# Designing a minibinder against a Streptomyces thioredoxin family protein

Target, a thioredoxin family protein from Streptomyces: MELTVLVVPECPHTAPLRERLTRVLQGCTDVTVTWREVTDPEEAERLGMHGSPTLLVDGADPFARPDEEPSLSCRVLGLPSPDRLRRALARPDRP

Starting binder: MNFEDLLKLALKLFERFKPYMSEEQQEEFLRQIKMYRIMAAKTGNLRKLSKMFRRDIMNEFAEIFKEAGQEEELERFKRDWDELVNQ

The predicted pose of the binder on its target:
């Protein structure tokens, strides 16, 4: 599973999301996380960026609404909850 | 086009509609201006960045612009914006 986090420079949400992902991914072994800074609107469109931060799970934003337009906006939208992040990771090892 | 002039125009819009905004909405509006200034210094496509900026502001604050009832000021902003982009 590959997680890609798309952010704009100096986005205030970067540090809180990094901390939350660290906690949620504790004990996960099959997850690769890549952080990518985006400043170009054409790149934002190509990657499907829906504001900063955008979390891509295997190249797709699991939280996007239908027809959401690409954006570089650093929005006040709430960060995904730990439970939403865990569901996006899907299928952890069963005890 | 001069992207700094677009940012100044956005700041004038903010000041005109500020009384209709909560503190969080004011912080959000100013954050958008700050972040787009940073991106403008790094992007290779200012024209597309300007389109994204205007759309985000118009969409994100649409209810404020509608409830304020200052439609003439909003239309003046749009005309001034279009003039600046076409220079």

Every structure and outcome here is a computer prediction, and none is a laboratory measurement.

## Round 1: Gln32Thr

What does threonine do at position 32, in the binder's second helix?

Result: Computed binding drops sharply. Gln32 hydrogen-bonds to target Ser73 and the Cys74 backbone, whereas threonine only grazes Cys74. Its short, branched side chain probably cannot reach these partners, and a new salt bridge from binder Lys34 to target Glu10 does not compensate.

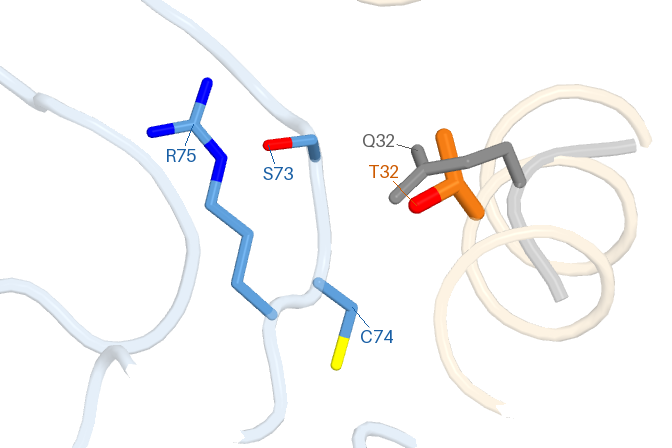
Gln32Thr near target Ser73, Cys74 and Arg75, with the old side chain gray, the new one orange and target residues blue. Here and below, any dashes link polar atoms that lie close in one sampled model; only those that persist from model to model count as bonds in the text.

## Round 2: Lys48His

How does histidine compare with lysine in the binder's third helix?

Result: Computed binding holds level. Histidine keeps contact with target Pro41, Glu42 and Glu45, and a hydrogen bond to Glu45 seems to stand in for the salt bridge. Lys48 stays.

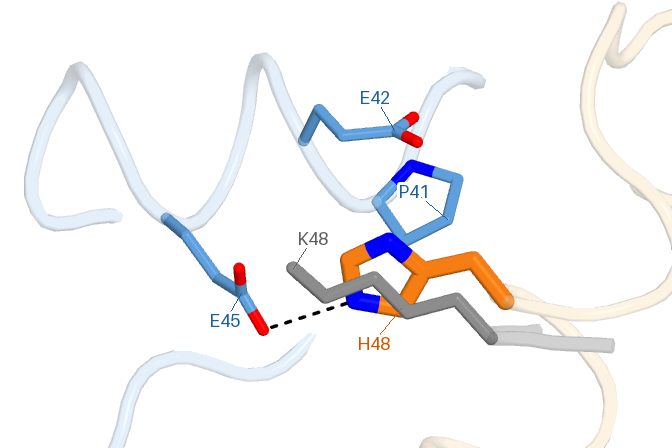
Lys48His beside target Pro41, Glu42 and Glu45.

## Round 3: Met39Ile

What happens when this second-helix methionine becomes a branched hydrophobic residue?

Result: The model finds binding about as likely as before. Isoleucine preserves the contacts with target Val8 and Leu72 and adds Thr39, suggesting that either greasy shape fits. The running best is unchanged.

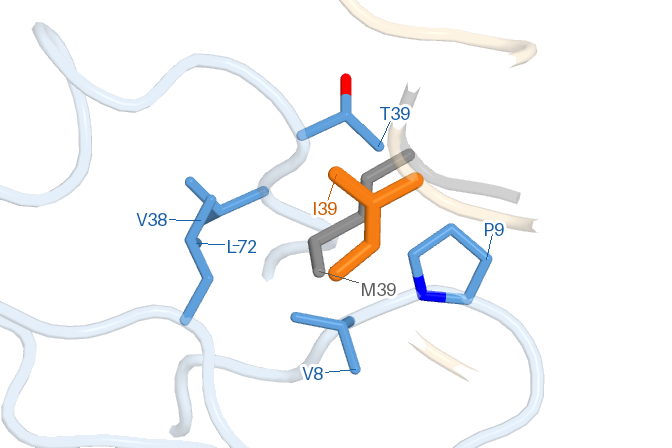
Met39Ile among target Val8, Pro9, Val38, Thr39 and Leu72.

## Round 4: Met52Ile

What does the same swap do in the third helix?

Result: This mutation is computed to be unfavorable. Met52 lies against target Pro41, Pro70, Ser71 and Leu72, but isoleucine reaches only Pro41. Methionine's long, flexible chain seems needed to span this site.

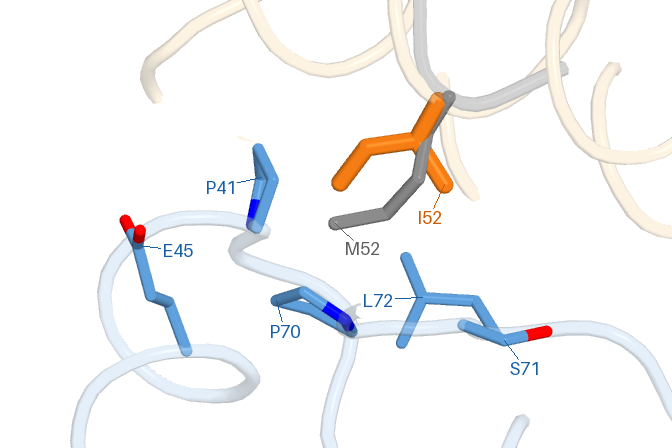
Met52Ile near target Pro41, Glu45, Pro70, Ser71 and Leu72.

## Round 5: Tyr36Thr + Ile38Glu

How do a smaller residue and an acid fare in the second helix?

Result: Computed binding goes down. Binder Tyr36 brushes target Ser71, Leu72 and Ser73, while threonine makes no lasting contact. Ile38 rests on target Pro9 and Glu10, while glutamate only skims Glu10, whose like charge may repel it. Either mutation could be responsible.

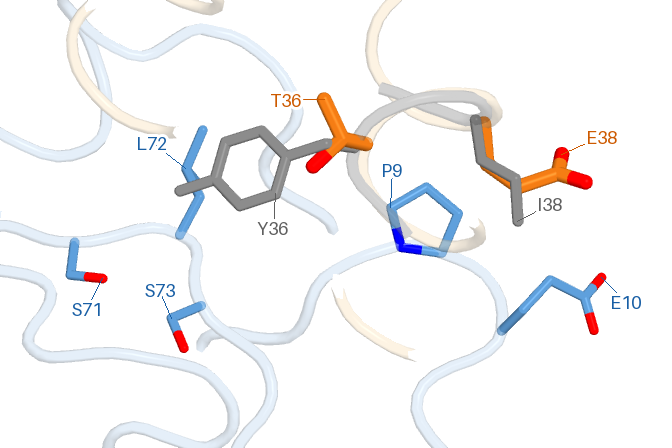
Tyr36Thr + Ile38Glu near target Pro9, Glu10, Ser71, Leu72 and Ser73.

## Round 6: Gln32Tyr + Lys42Arg

What follows from enlarging both of these second-helix residues?

Result: The pair is computed to be roughly neutral and is not kept. Tyrosine trades glutamine's hydrogen bonds for packing against target Ser73 and Arg75. Arginine still touches target Pro9 and Thr39 but lacks lysine's salt bridge to Glu37. New contacts, including a hydrogen bond from binder Asp56 to target Ser73, may offset the losses.

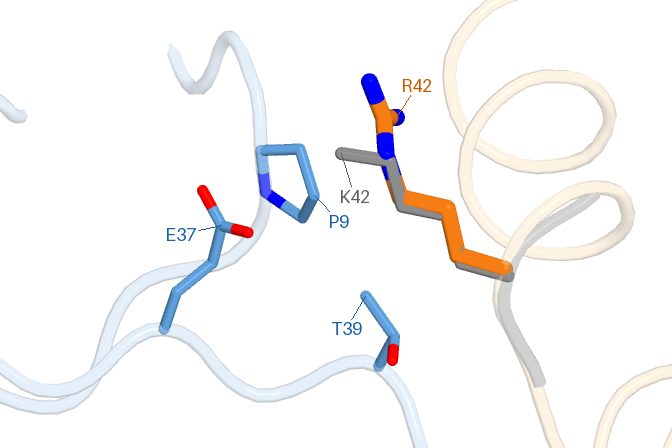
Lys42Arg beside target Pro9, Glu37 and Thr39.

## Round 7: Ile38Lys + Met39Val + Asn45Lys + Met52Leu

What happens with added lysines and shorter replacements for these methionines?

Result: The design is far less likely to bind, by the model, which cannot place it reliably on the target. The original residues cover target Val8, Pro9, Glu10, Pro41 and Leu72, and the binder's loop residue Asn45 hydrogen-bonds to target Glu42. Disturbing so much at once is a plausible cause, but no single mutation can be blamed.

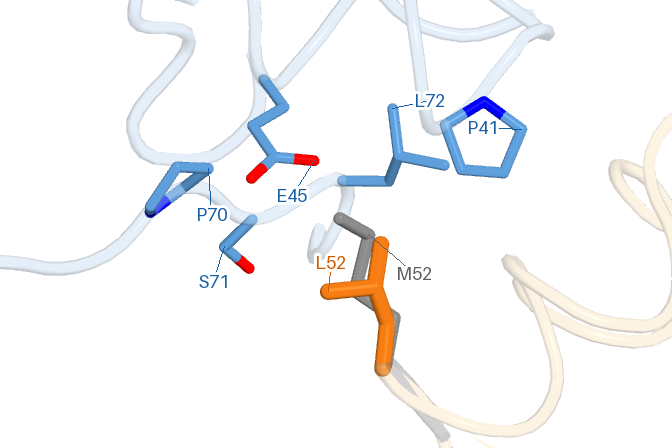
Met52Leu with target Pro41, Glu45, Pro70, Ser71 and Leu72.

## Round 8: Glu28Asp + Gln32Asn + Lys34Ser + Lys48Leu

How does the binder respond to shorter side chains across both helices?

Result: Computed binding falls. Binder residue 28 moves from target Arg75 to Val76, Asn32 only brushes target Ser73 and Cys74, and Ser34 loses a faint contact with target Glu10. Uncharged Leu48 gives up the salt bridge to target Glu45. These effects cannot be separated here.

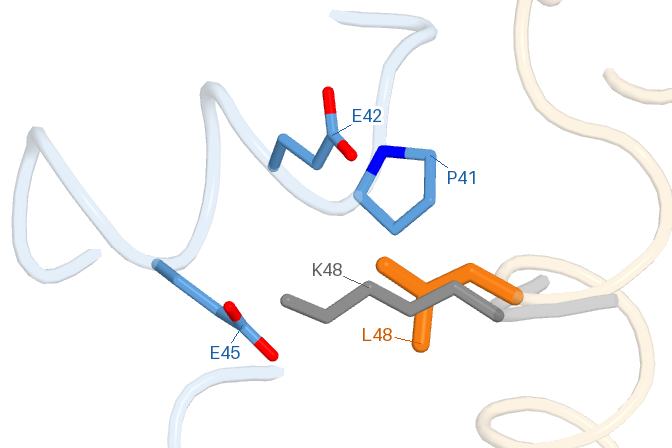
Lys48Leu beside target Pro41, Glu42 and Glu45.

## Round 9: Gln32Asn

What does asparagine at binder position 32 do alone?

Result: Computed binding goes up, making this the running best. Asparagine loses the hydrogen bond to target Ser73 but keeps the one to the Cys74 backbone and sits against both residues. Binder Glu28, Met35 and Tyr36 gain contacts with target Cys74, Val8 and Leu72, respectively, so the shorter amide may let the helix settle closer. A useful mutation can evidently hide in an unfavorable group, as in round 8.

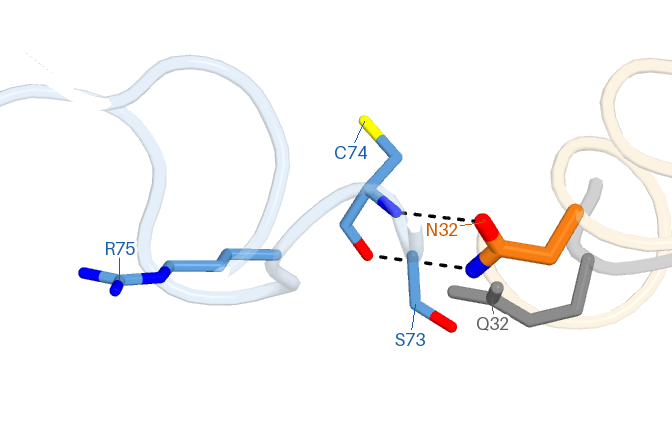
Gln32Asn beside target Ser73, Cys74 and Arg75.

## Round 10: Lys42His

How does histidine fare at the end of the binder's second helix?

Result: It is computed to be strongly unfavorable. Histidine still touches target Thr39 but loses the salt bridge to Glu37, and binder Tyr36 loses a hydrogen bond to target Ser73. Arginine also lacked that bridge in round 6 with no net cost, so a long, positive side chain may matter more than the bridge itself.

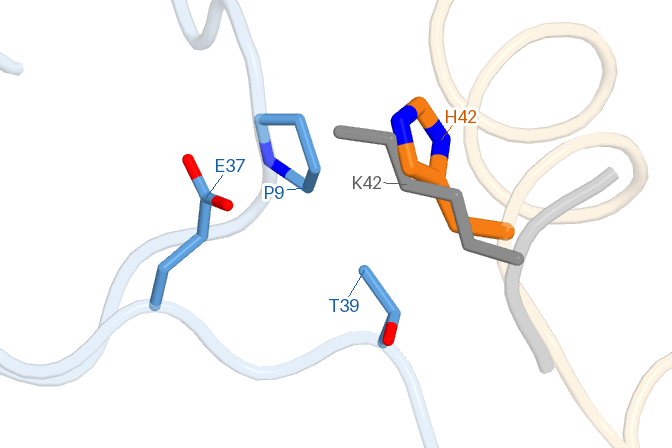
Lys42His near target Pro9, Glu37 and Thr39.

## Round 11: Gln26Arg

What does a positive charge do at this second-helix position?

Result: Computed binding hardly moves, and Gln26 stays. Neither side chain holds a contact with the target. Elsewhere, binder Thr43 gains a hydrogen bond to target Asp40, while binder Glu28 leaves target Cys74.

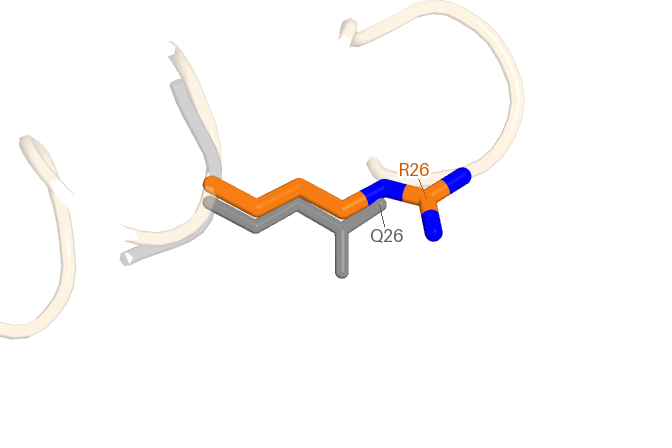
Gln26Arg, with no target residue near enough to draw.

## Round 12: Glu28Ile + Met58Ala

What comes of replacing a second-helix acid with isoleucine while trimming a third-helix methionine?

Result: The design is more likely to bind, by the model, and becomes the running best. Ile28 gives up target Arg75 but keeps Cys74 and Val76, nonpolar neighbors that plausibly suit it better than they suit glutamate. Binder Glu24 and Met35 gain contacts with target Val76 and Glu10, respectively. Binder position 58 stays off the target, but its share of the gain is untested.

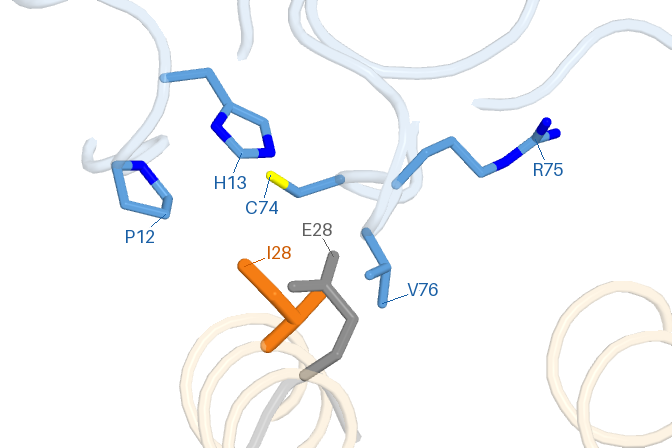
Glu28Ile among target Pro12, His13, Cys74, Arg75 and Val76.

## Round 13: Arg55Lys

How does exchanging one positive residue for another affect the third helix?

Result: Computed binding declines. Like arginine, lysine touches target Glu69 and hydrogen-bonds to the Pro70 backbone, and it even adds a salt bridge to Glu69. The contacts do not explain the decline.

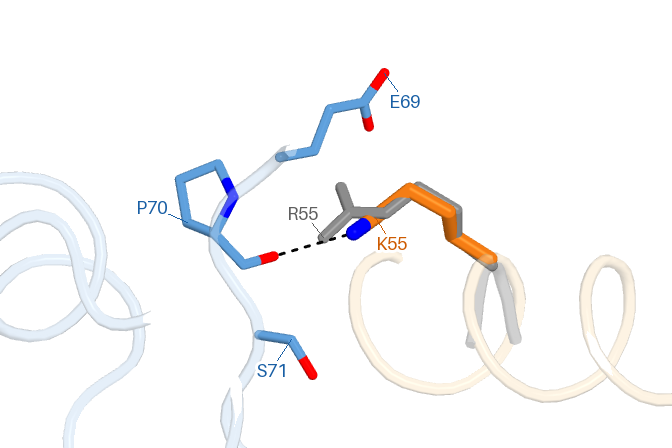
Arg55Lys beside target Glu69, Pro70 and Ser71.

## Round 14: Lys18Arg + Met52Ile

What does isoleucine at binder position 52 do alongside a first-helix arginine?

Result: The model rates binding far less likely. Binder position 18 lies away from the target either way, while Ile52 loses target Ser71 and Leu72, keeping only Pro41. New hydrogen bonds from binder Asp56 to the target backbone do not make up for this. Round 4 points to Met52Ile as the likelier cause.

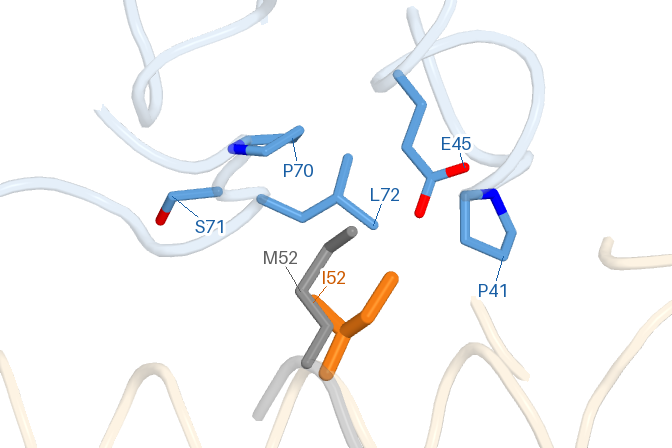
Met52Ile near target Pro41, Glu45, Pro70, Ser71 and Leu72.

## Round 15: Met52Ala

What happens with just a methyl side chain at this position?

Result: Computed binding falls steeply, and the binder shifts on the target. Alanine touches only target Pro41, and binder Met35 loses target Glu10 and Cys11. With isoleucine also falling short, the likely issue is reach rather than branching alone.

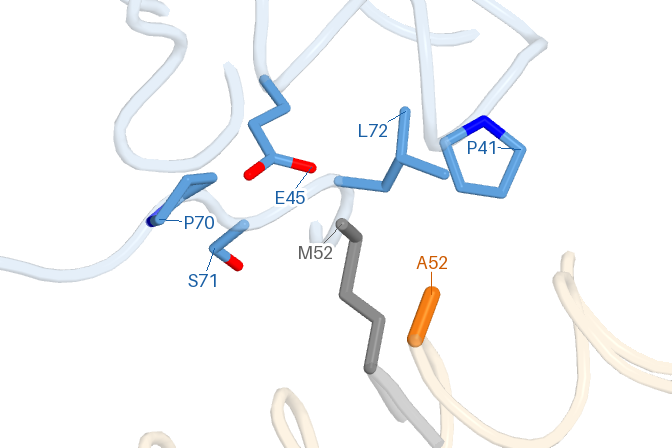
Met52Ala near target Pro41, Glu45, Pro70, Ser71 and Leu72.

## Round 16: Met39Glu

How does an acid fare at binder position 39?

Result: The mutation is computed to be highly unfavorable. Methionine nestles among target Val8, Pro9, Thr39 and Leu72, whereas glutamate merely grazes Thr39, Pro41 and Leu72. Since isoleucine is tolerated, the cost probably comes from placing a charge in a largely hydrophobic patch.

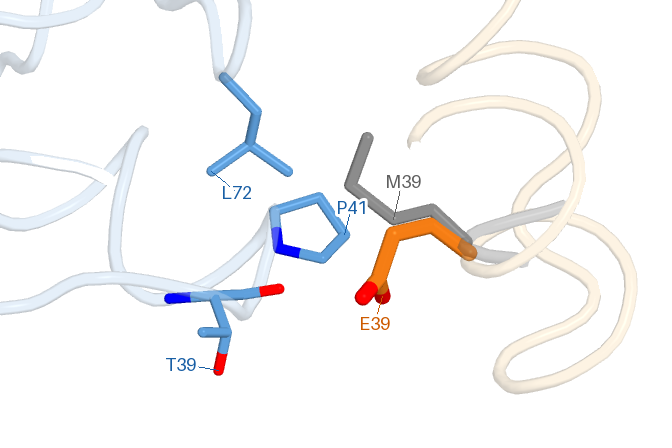
Met39Glu near target Thr39, Pro41 and Leu72, with the old binder overlaid on the new pose.

## Round 17: Glu23Pro + Arg31Ala + Met35Ser + Met39Ile

What does this remodeling of the second helix do?

Result: Computed binding rises, and all these mutations enter the running best. Ser35 exchanges methionine's broad contact with target Val8, Glu10, Cys11, Pro12 and Cys74 for a hydrogen bond to the Pro9 backbone. Ala31 still touches target Pro12, which Ile28 now reaches too. Ile39 keeps methionine's partners, and Pro23 stays clear of the target. Smaller side chains may allow a snugger fit, but no mutation earns individual credit.

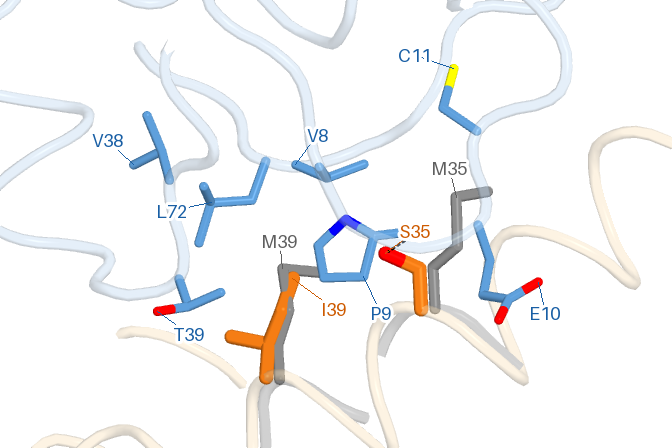
Met35Ser + Met39Ile near target Val8, Pro9, Glu10, Cys11, Val38, Thr39 and Leu72.

## Round 18: Gln25Glu + Met52Ile + Asn59Glu + Gln70Met

How does Met52Ile behave with added acids and a loop methionine?

Result: The combination is computed to be unfavorable. Ile52 reaches only target Pro41, losing Pro70 and Leu72, and binder Tyr36 loses its hold on target Leu72 and Ser73. Glu25 keeps glutamine's contact with target Val76, while binder positions 59 and 70 stay off the interface. Earlier rounds make Met52Ile the main suspect.

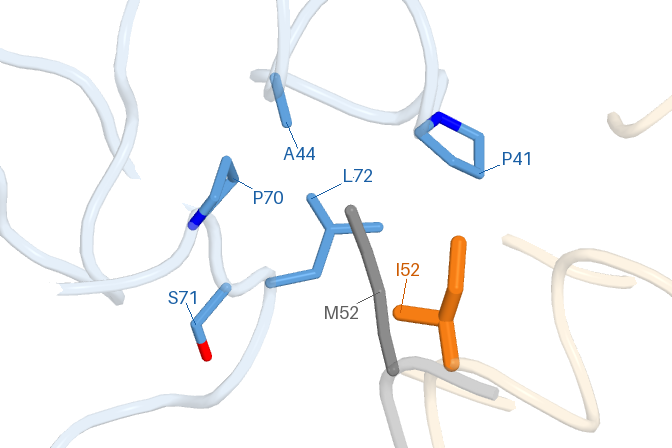
Met52Ile near target Pro41, Ala44, Pro70, Ser71 and Leu72.

## The final design

The overall best comes from round 17 and carries Glu23Pro + Glu28Ile + Arg31Ala + Gln32Asn + Met35Ser + Met39Ile + Met58Ala. By the model, it is far more likely to bind than the starting design, and its interface is confidently predicted.

Final binder: MNFEDLLKLALKLFERFKPYMSPEQQEIFLANIKSYRIIAAKTGNLRKLSKMFRRDIANEFAEIFKEAGQEEELERFKRDWDELVNQ

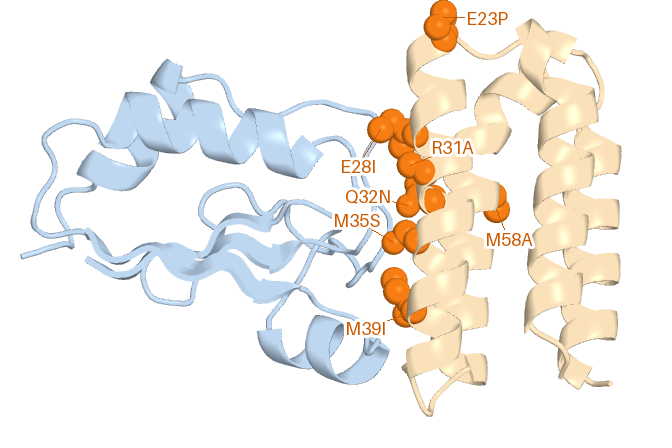
The final complex, with the target pale blue, the binder pale orange and side chains that differ from the start as orange spheres.

## What this target wants from a binder

The predictions favor hydrophobic residues on either side of target Leu72. Binder position 52 suits methionine, which stretches from target Pro41 to Pro70 and Leu72. Position 39 accepts isoleucine or methionine against target Val8, Pro9 and Leu72.

Along the second helix, they favor Asn32, which hydrogen-bonds to the target's Cys74 backbone. Ile28 against target Pro12, Cys74 and Val76, small residues at 31 and 35, Tyr36 at target Ser73 and Ile38 at target Pro9 also fit, though each is tested only in combination.

Around the polar edge, they favor a long, positive residue at binder position 42, lysine or histidine at 48 facing target Glu45, and arginine at 55 beside target Glu69. The predictions argue against shortening Met52, an acid at 39, threonine at 32, histidine at 42 and lysine at 55.